How does a small protein hold on to a surface that mixes greasy side chains with long, flexible, charged ones? Our site, on the C-terminal domain of an extensin-like protein from Microvirga, poses that problem. Its strands offer leucine, isoleucine and threonine, while its loops carry lysines, arginines and a tyrosine.

Here is the target: MPPAGEDQQKVSEVSEADKACIDNLEKLGLRFEKRPPVQENACKIANPVSVSGLPNGVEISPVSLMECRYAEGLARWVGEVVVPRAGEHLKAAPKKILIGTSYQCRDQRSGAKLSEHAFGNGVDVMGFEFDKSGPLTIKFQAEGSPEAAFQSAIQKEACAIFSTVLGPGADADHGDHLHLDMRARKGDYRICQ

And here is the starting minibinder, our first parent: QINVDLDDLEPRETKLVAFPKDRARVHGVTEVDDLFREAKAEFGEYFFSYEIRFFARAVLQSL

Every structure and outcome here is computed, and none has been checked by experiment. Swaps are always in the 63-residue binder, and residues numbered above 100 always belong to the target.

## Design 1: positions 9 and 48

We begin with p.Leu9Glu+p.Phe48Trp, both in loops. Leu9 grazes the target's Lys186 and Tyr189, while Phe48 lies against Lys113, Leu114 and Ser115. With these swaps, the binder is predicted to bind far more loosely. No reliable pose emerges, so we have no new contacts to read. The added charge or the larger ring could be responsible.

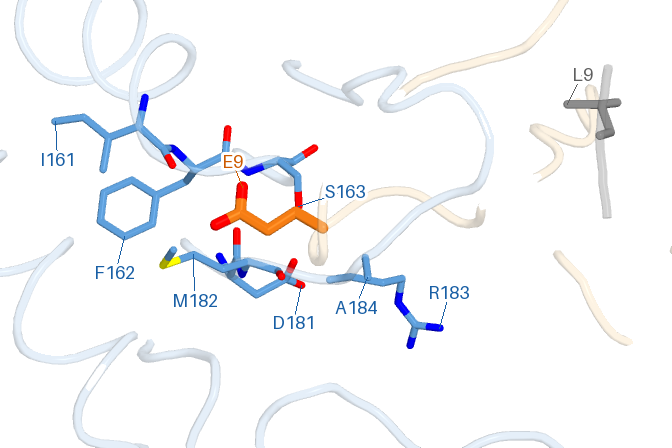
Here p.Leu9Glu is overlaid on the parent's pose near Asp181, Met182 and Arg183, with the old side chain gray, the new one orange and target residues blue. Each close-up shows one of several predicted models, with close polar atoms joined by dashes; the text follows the consensus of the predictions, so the two can differ.

## Design 2: positions 8 and 49

Next comes p.Asp8Asn+p.Ser49Asp. Loop residue Asp8 forms a salt bridge with Lys186, and Ser49, in helix 3, has no lasting partner on the target. If the binder takes on this pair, its engagement will likely be enhanced, and it becomes the parent. Asn8 rests against Lys186, Asp49 stays clear, and Leu9 settles onto Tyr189. Perhaps that packing is worth more than an exposed salt bridge, which competes with water.

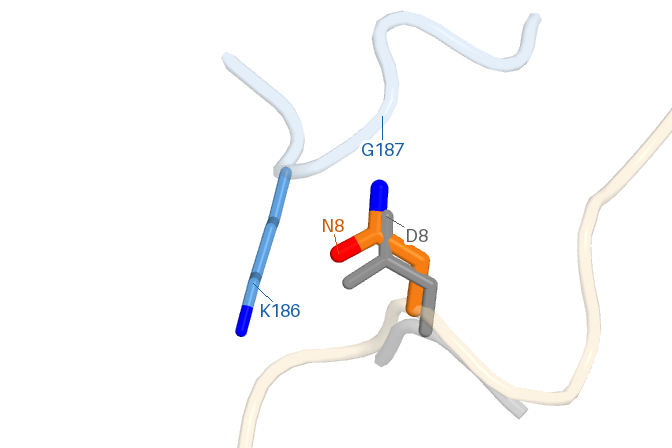
We see p.Asp8Asn beside Lys186 and Gly187.

## Design 3: positions 3 and 63

Now take p.Asn3Glu+p.Leu63Gln, at the two ends of the chain. Asn3 brushes Tyr189, and Leu63 keeps off the target. The pair is predicted to roughly preserve affinity, so the parent stays. Both new residues remain peripheral. The binder's Ile2 meets Asp188 as Leu9 lets go of Tyr189, possibly an even trade.

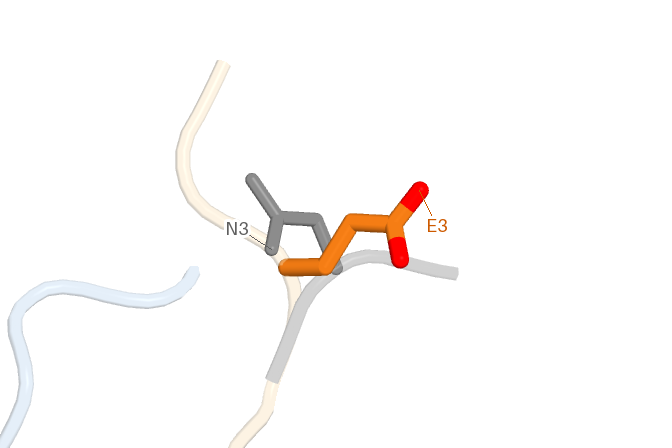
This is p.Asn3Glu, with no target residue near enough to draw.

## Design 4: positions 3 and 7

In p.Asn3Glu+p.Asp7Asn, the same lightly engaged Asn3 changes alongside Asp7, a loop residue without a regular partner. The prediction is a binder essentially unchanged from the parent, which we keep. Again Ile2 gains Asp188 and Leu9 loses Tyr189, suggesting that the shared Glu3 causes this shift.

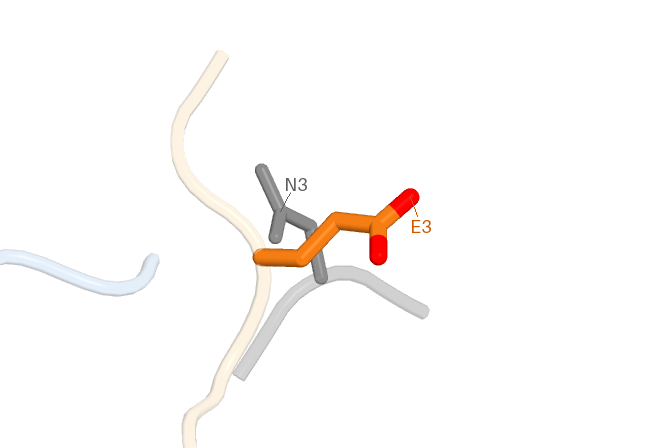
Again p.Asn3Glu appears without any nearby target residue.

## Design 5: positions 4 and 46

Consider p.Val4Ile+p.Tyr46Phe, both in loops. Val4 leans on Tyr189, and Tyr46 skims Lys113. The modelled binder holds about as tightly as the parent, and neither swap is kept. Ile4 retains Tyr189, Phe46 skims Ala112 and Lys113, and the binder's Glu13 adds packing against Tyr189. These conservative changes seem to leave the essential chemistry intact.

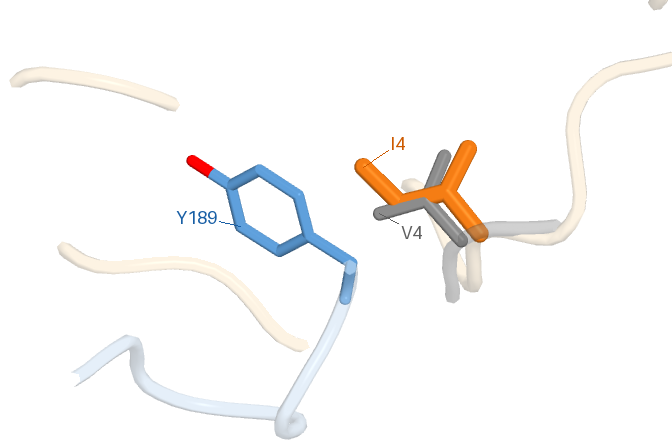
The swap p.Val4Ile is shown next to Tyr189.

## Design 6: positions 15 and 45

With p.Lys15Glu+p.Glu45Lys we reverse two charges. Lys15, in helix 1, sits off the interface, and loop residue Glu45 grazes Lys113. Engagement will likely be preserved, and the parent stands. Neither new residue holds the target. Lys113 loses its backbone hydrogen bonds with Gly44 and Phe47 but gains a salt bridge with Glu51. Tyr50 adds a backbone hydrogen bond with Gln193, and Glu13 leans on Tyr189. Gains and losses may cancel.

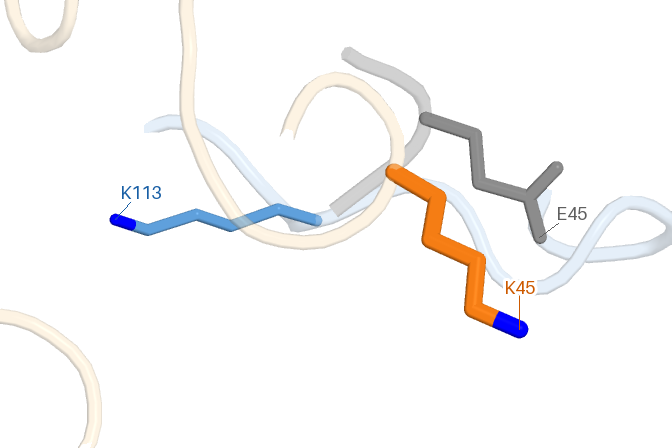
We see p.Glu45Lys with Lys113.

## Design 7: positions 8 and 55

Next is p.Asn8Asp+p.Phe55Met. Asn8 rests against Lys186, and Phe55, in helix 3, against Tyr189. This pair is predicted to reduce affinity, so we drop it. The salt bridge to Lys186 returns, and Met55 still reaches Tyr189. A flexible thioether may suit that tyrosine less than a ring does, but Asp8 could equally be the cost.

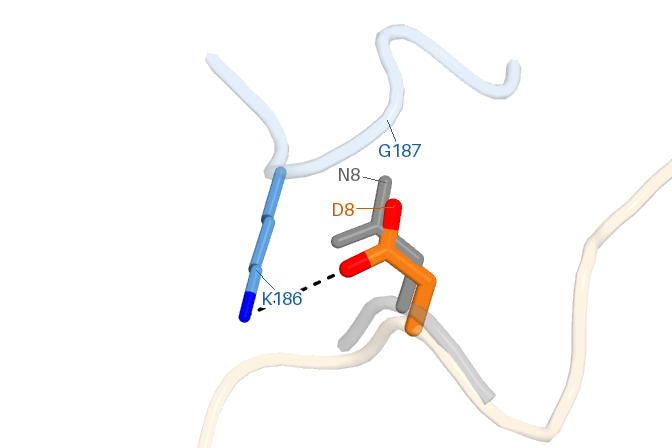
Here p.Asn8Asp sits beside Lys186 and Gly187.

## Design 8: positions 13 and 47

Now p.Glu13Tyr+p.Phe47Leu. Glu13, in helix 1, hydrogen-bonds to Tyr189, and loop residue Phe47 makes a backbone hydrogen bond with Lys113. The swaps are predicted to leave a poorer binder, and the parent stays. Both bonds fade to glancing contacts, although the binder's Glu10 finds the backbone of Lys186. Tyrosine may be too bulky to stand in for the carboxylate, and leucine may reposition the loop.

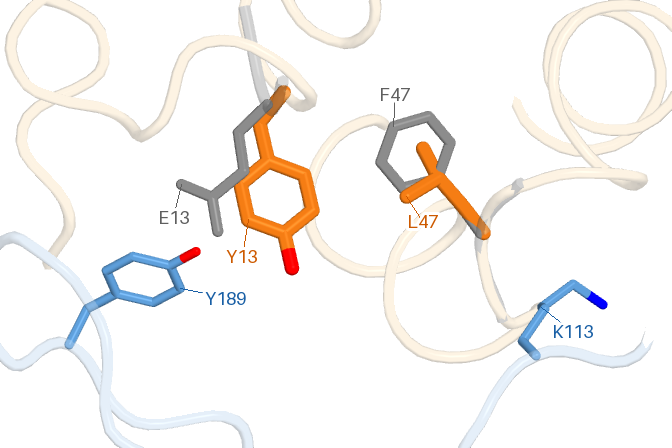
The swaps p.Glu13Tyr+p.Phe47Leu appear with Lys113 and Tyr189.

## Design 9: positions 8 and 25

In p.Asn8Asp+p.Arg25Glu, we change Lys186's neighbour Asn8 together with Arg25, a helix 1 residue off the interface. The binder is expected to bind more loosely, and we set it aside. The salt bridge re-forms, and Asn3 meets Tyr189 while Leu9 leaves it. Together with designs 2 and 7, this points toward asparagine over aspartate here, though that swap never comes alone.

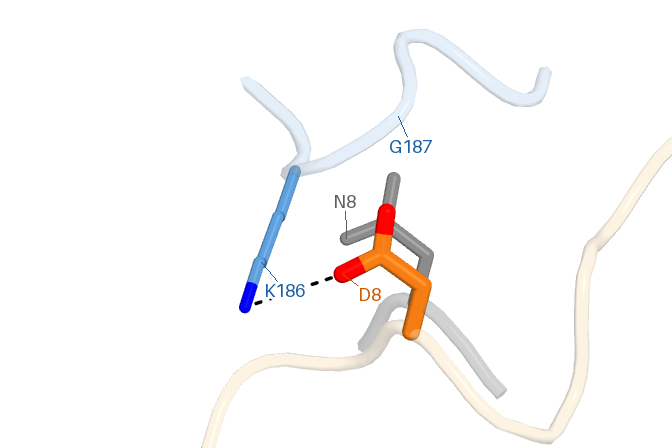
We see p.Asn8Asp near Lys186 and Gly187.

## Design 10: positions 20 and 57

Take p.Pro20Ile+p.Arg57Gln, in helices 1 and 3. Neither old residue has a consistent target partner. Engagement will likely be enhanced, and this becomes the parent. Gln57 hydrogen-bonds to Gln193, and Glu13 adds packing against Tyr189. An amide can both donate and accept, which suits another glutamine. Ile20 stays off the target, but removing a proline may steady its helix, so we cannot divide the credit.

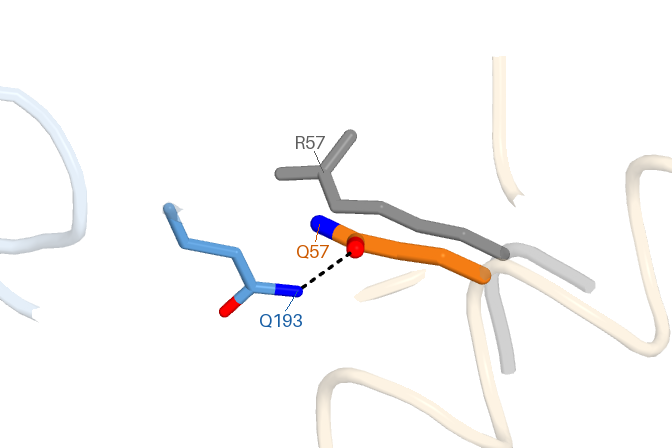
The swap p.Arg57Gln is drawn with Gln193.

## Design 11: positions 46 and 48

With p.Tyr46Phe+p.Phe48Tyr we move a hydroxyl between rings. Tyr46 now lies against Ala112, and Phe48 spans Lys113, Leu114 and Ser115. The pair is predicted to reduce affinity and is not kept. Tyr48 retains those neighbours and even hydrogen-bonds to the Ser115 backbone, but Phe46 makes only light contact and Gln57 loses Gln193. Since Phe46 is tolerated in design 5, suspicion leans toward Tyr48, though the parent differs.

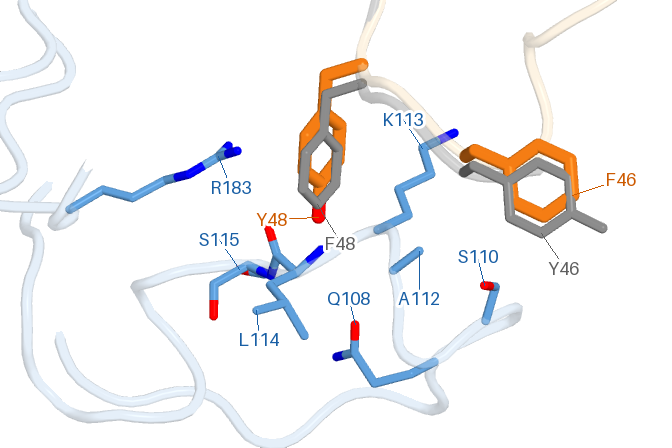
Here p.Tyr46Phe+p.Phe48Tyr is shown with Ala112, Lys113, Leu114 and Ser115.

## Design 12: positions 8 and 50

Next comes p.Asn8Trp+p.Tyr50Trp. In this parent, Asn8 only brushes Lys186 and Gly187, while Tyr50, in helix 3, covers Thr164, Leu166 and Ile191 on the strands. The prediction is a much poorer binder, so the parent remains. Trp8 rests on Lys186, Trp50 keeps the same partners, and Glu13 loses its packing against Tyr189. These contacts hardly explain so large a drop, though the bulkier rings may strain the fit.

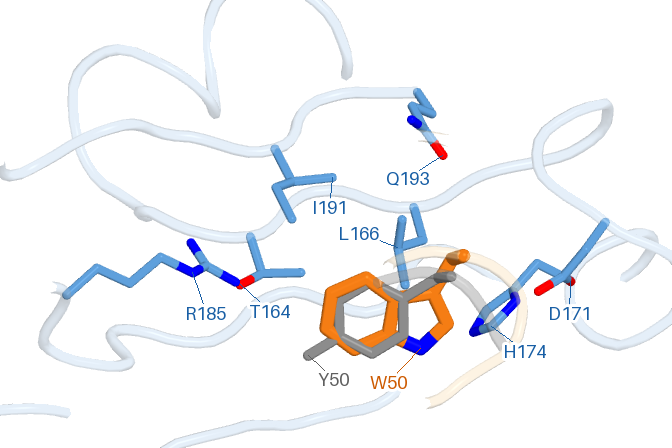
We see p.Tyr50Trp among Thr164, Leu166 and Ile191.

## Design 13: positions 9 and 13

Consider p.Leu9Gln+p.Glu13Ser. Both old residues lie against Tyr189; Glu13 also hydrogen-bonds to it, and Leu9 makes a backbone hydrogen bond with Lys186. The modelled binder holds far more loosely, and we discard it. Gln9 touches and hydrogen-bonds to Tyr189, but the Lys186 bond goes and Ser13 disengages. Serine is probably too short, and glutamine's new bond does not appear to compensate.

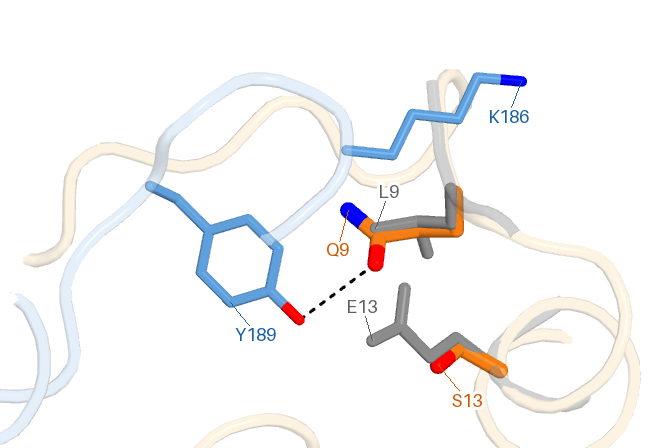
The swaps p.Leu9Gln+p.Glu13Ser appear with Lys186 and Tyr189.

## Design 14: positions 10 and 54

Now p.Glu10Asp+p.Phe54Pro. Loop residue Glu10 grazes Lys186, and Phe54, in helix 3, sits against Tyr189 and Ile191. Engagement will likely be severely impaired, so the parent stays. Asp10 still grazes Lys186, but Pro54 only skims Ile191 and Gln193. Leu9 and Gln57 lose their holds on Tyr189 and Gln193, while Asn8 gains Gly187. Proline is the likelier cause, since it removes a ring and can disrupt a helix.

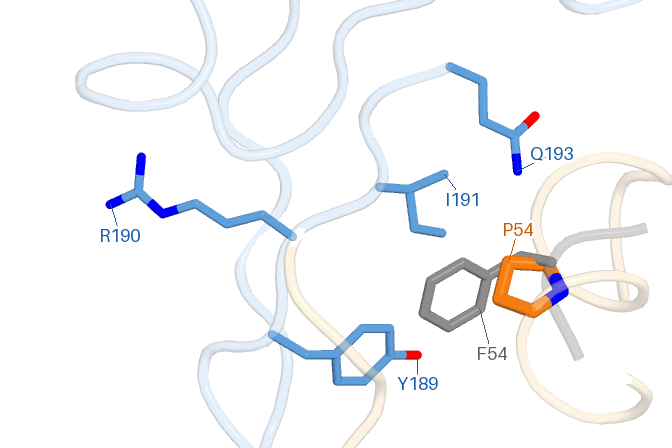
Here p.Phe54Pro is drawn with Tyr189, Ile191 and Gln193.

## Design 15: positions 45 and 48

In p.Glu45Tyr+p.Phe48Glu, Glu45 starts out brushing Ala112 and Lys113, and Phe48 lying along Lys113, Leu114 and Ser115. The pair is predicted to reduce affinity, and we leave it. Tyr45 reaches Ser110 and Gly111, hydrogen-bonding to the latter's backbone. But Glu48 merely grazes Lys113, which loses its backbone hydrogen bonds with Gly44 and Phe47. Apparently this lysine-bearing loop is better served by a ring at 48 than by an opposite charge.

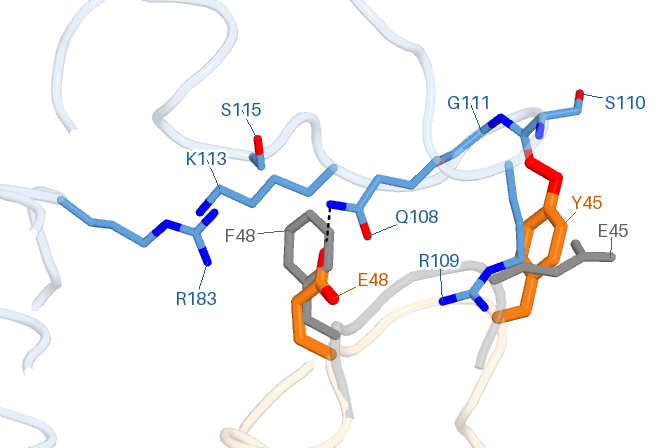
We see p.Glu45Tyr+p.Phe48Glu with Ser110, Gly111, Lys113 and Ser115.

## Design 16: positions 45 and 54

Take p.Glu45Trp+p.Phe54Ser. Glu45 lightly contacts Ala112 and Lys113, while Phe54 spans Tyr189 and Ile191. The swaps are predicted to leave a far poorer binder, and the parent stands. No trustworthy pose is found. Losing the ring at 54 would fit both this result and design 14, although Trp45 may contribute.

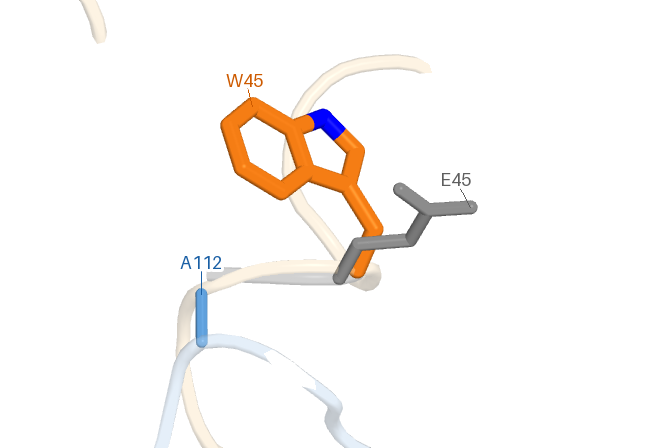
The swap p.Glu45Trp is overlaid on the parent's pose beside Ala112.

## Design 17: positions 13 and 55

With p.Glu13Asp+p.Phe55Leu we shrink two residues that lie against Tyr189, with Glu13 also hydrogen-bonded to it. The binder is expected to bind more loosely, so neither swap is kept. Asp13 only brushes the tyrosine, and Leu55 loses hold of it. Aspartate keeps the charge, which suggests that reach matters at position 13.

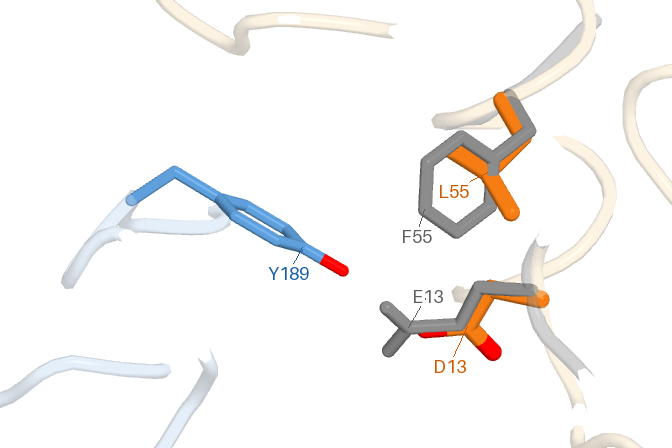
Here p.Glu13Asp+p.Phe55Leu is shown around Tyr189.

## Design 18: positions 32 and 45

Consider p.Val32Phe+p.Glu45Asp. Val32, in helix 2, is off the interface, and Glu45 skims Ala112 and Lys113. Engagement will likely be preserved, and we keep the parent. Phe32 stays clear and Asp45 skims Lys113. The binder's Arg53 meets Asp171 while Gln57 loses Gln193, so that hydrogen bond may be replaceable.

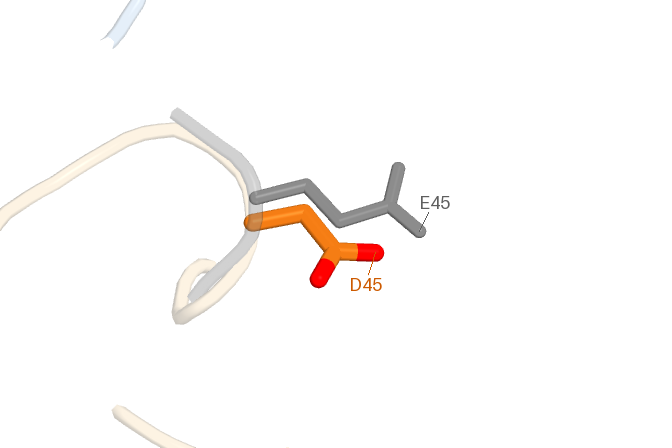
This is p.Glu45Asp, with no target residue close enough to draw.

## What this target asks of a binder

The best overall is design 10, which carries p.Asp8Asn+p.Pro20Ile+p.Ser49Asp+p.Arg57Gln: QINVDLDNLEPRETKLVAFIKDRARVHGVTEVDDLFREAKAEFGEYFFDYEIRFFAQAVLQSL

It is predicted to bind far better than the start, with a confidently modelled interface, even though its Arg12 sits near the like charge of the target's Arg183.

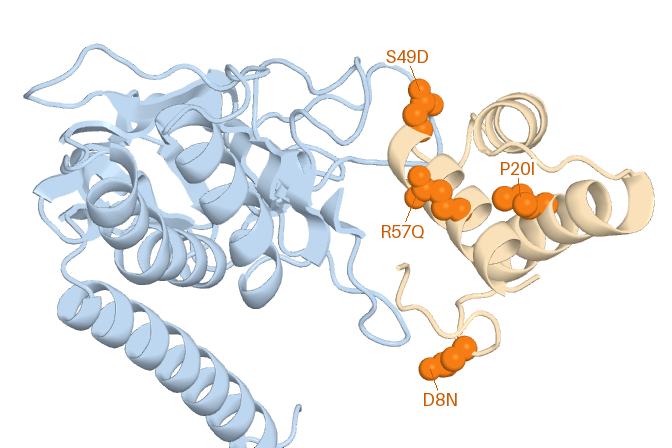
The whole final complex has the target pale blue, the binder pale orange and the side chains that differ from the start as orange spheres.

Bearing in mind that every swap comes paired, the predictions favor an interface built on aromatic rings. Phe48 lies along the target's Lys113, Leu114 and Ser115, supported by backbone hydrogen bonds from Gly44 and Phe47 and by Tyr46 against Ala112. Tyr50 covers Thr164, Leu166 and Ile191, and Phe54 links Ile191 to Tyr189.

Around that target tyrosine, they favor nonpolar side chains at 4 and 9, phenylalanine at 55, and a glutamate at 13 that is long enough to hydrogen-bond. At the edges they lean toward neutral amides, with Asn8 near Lys186 and Gln57 facing Gln193.

They argue against enlarging the rings at 48 and 50, adding a hydroxyl or charge at 48, giving up the rings at 54 and 55, or shortening Glu13. And they caution against chasing the target's lysines with acids, since an extra salt bridge here does not by itself signal tighter predicted binding.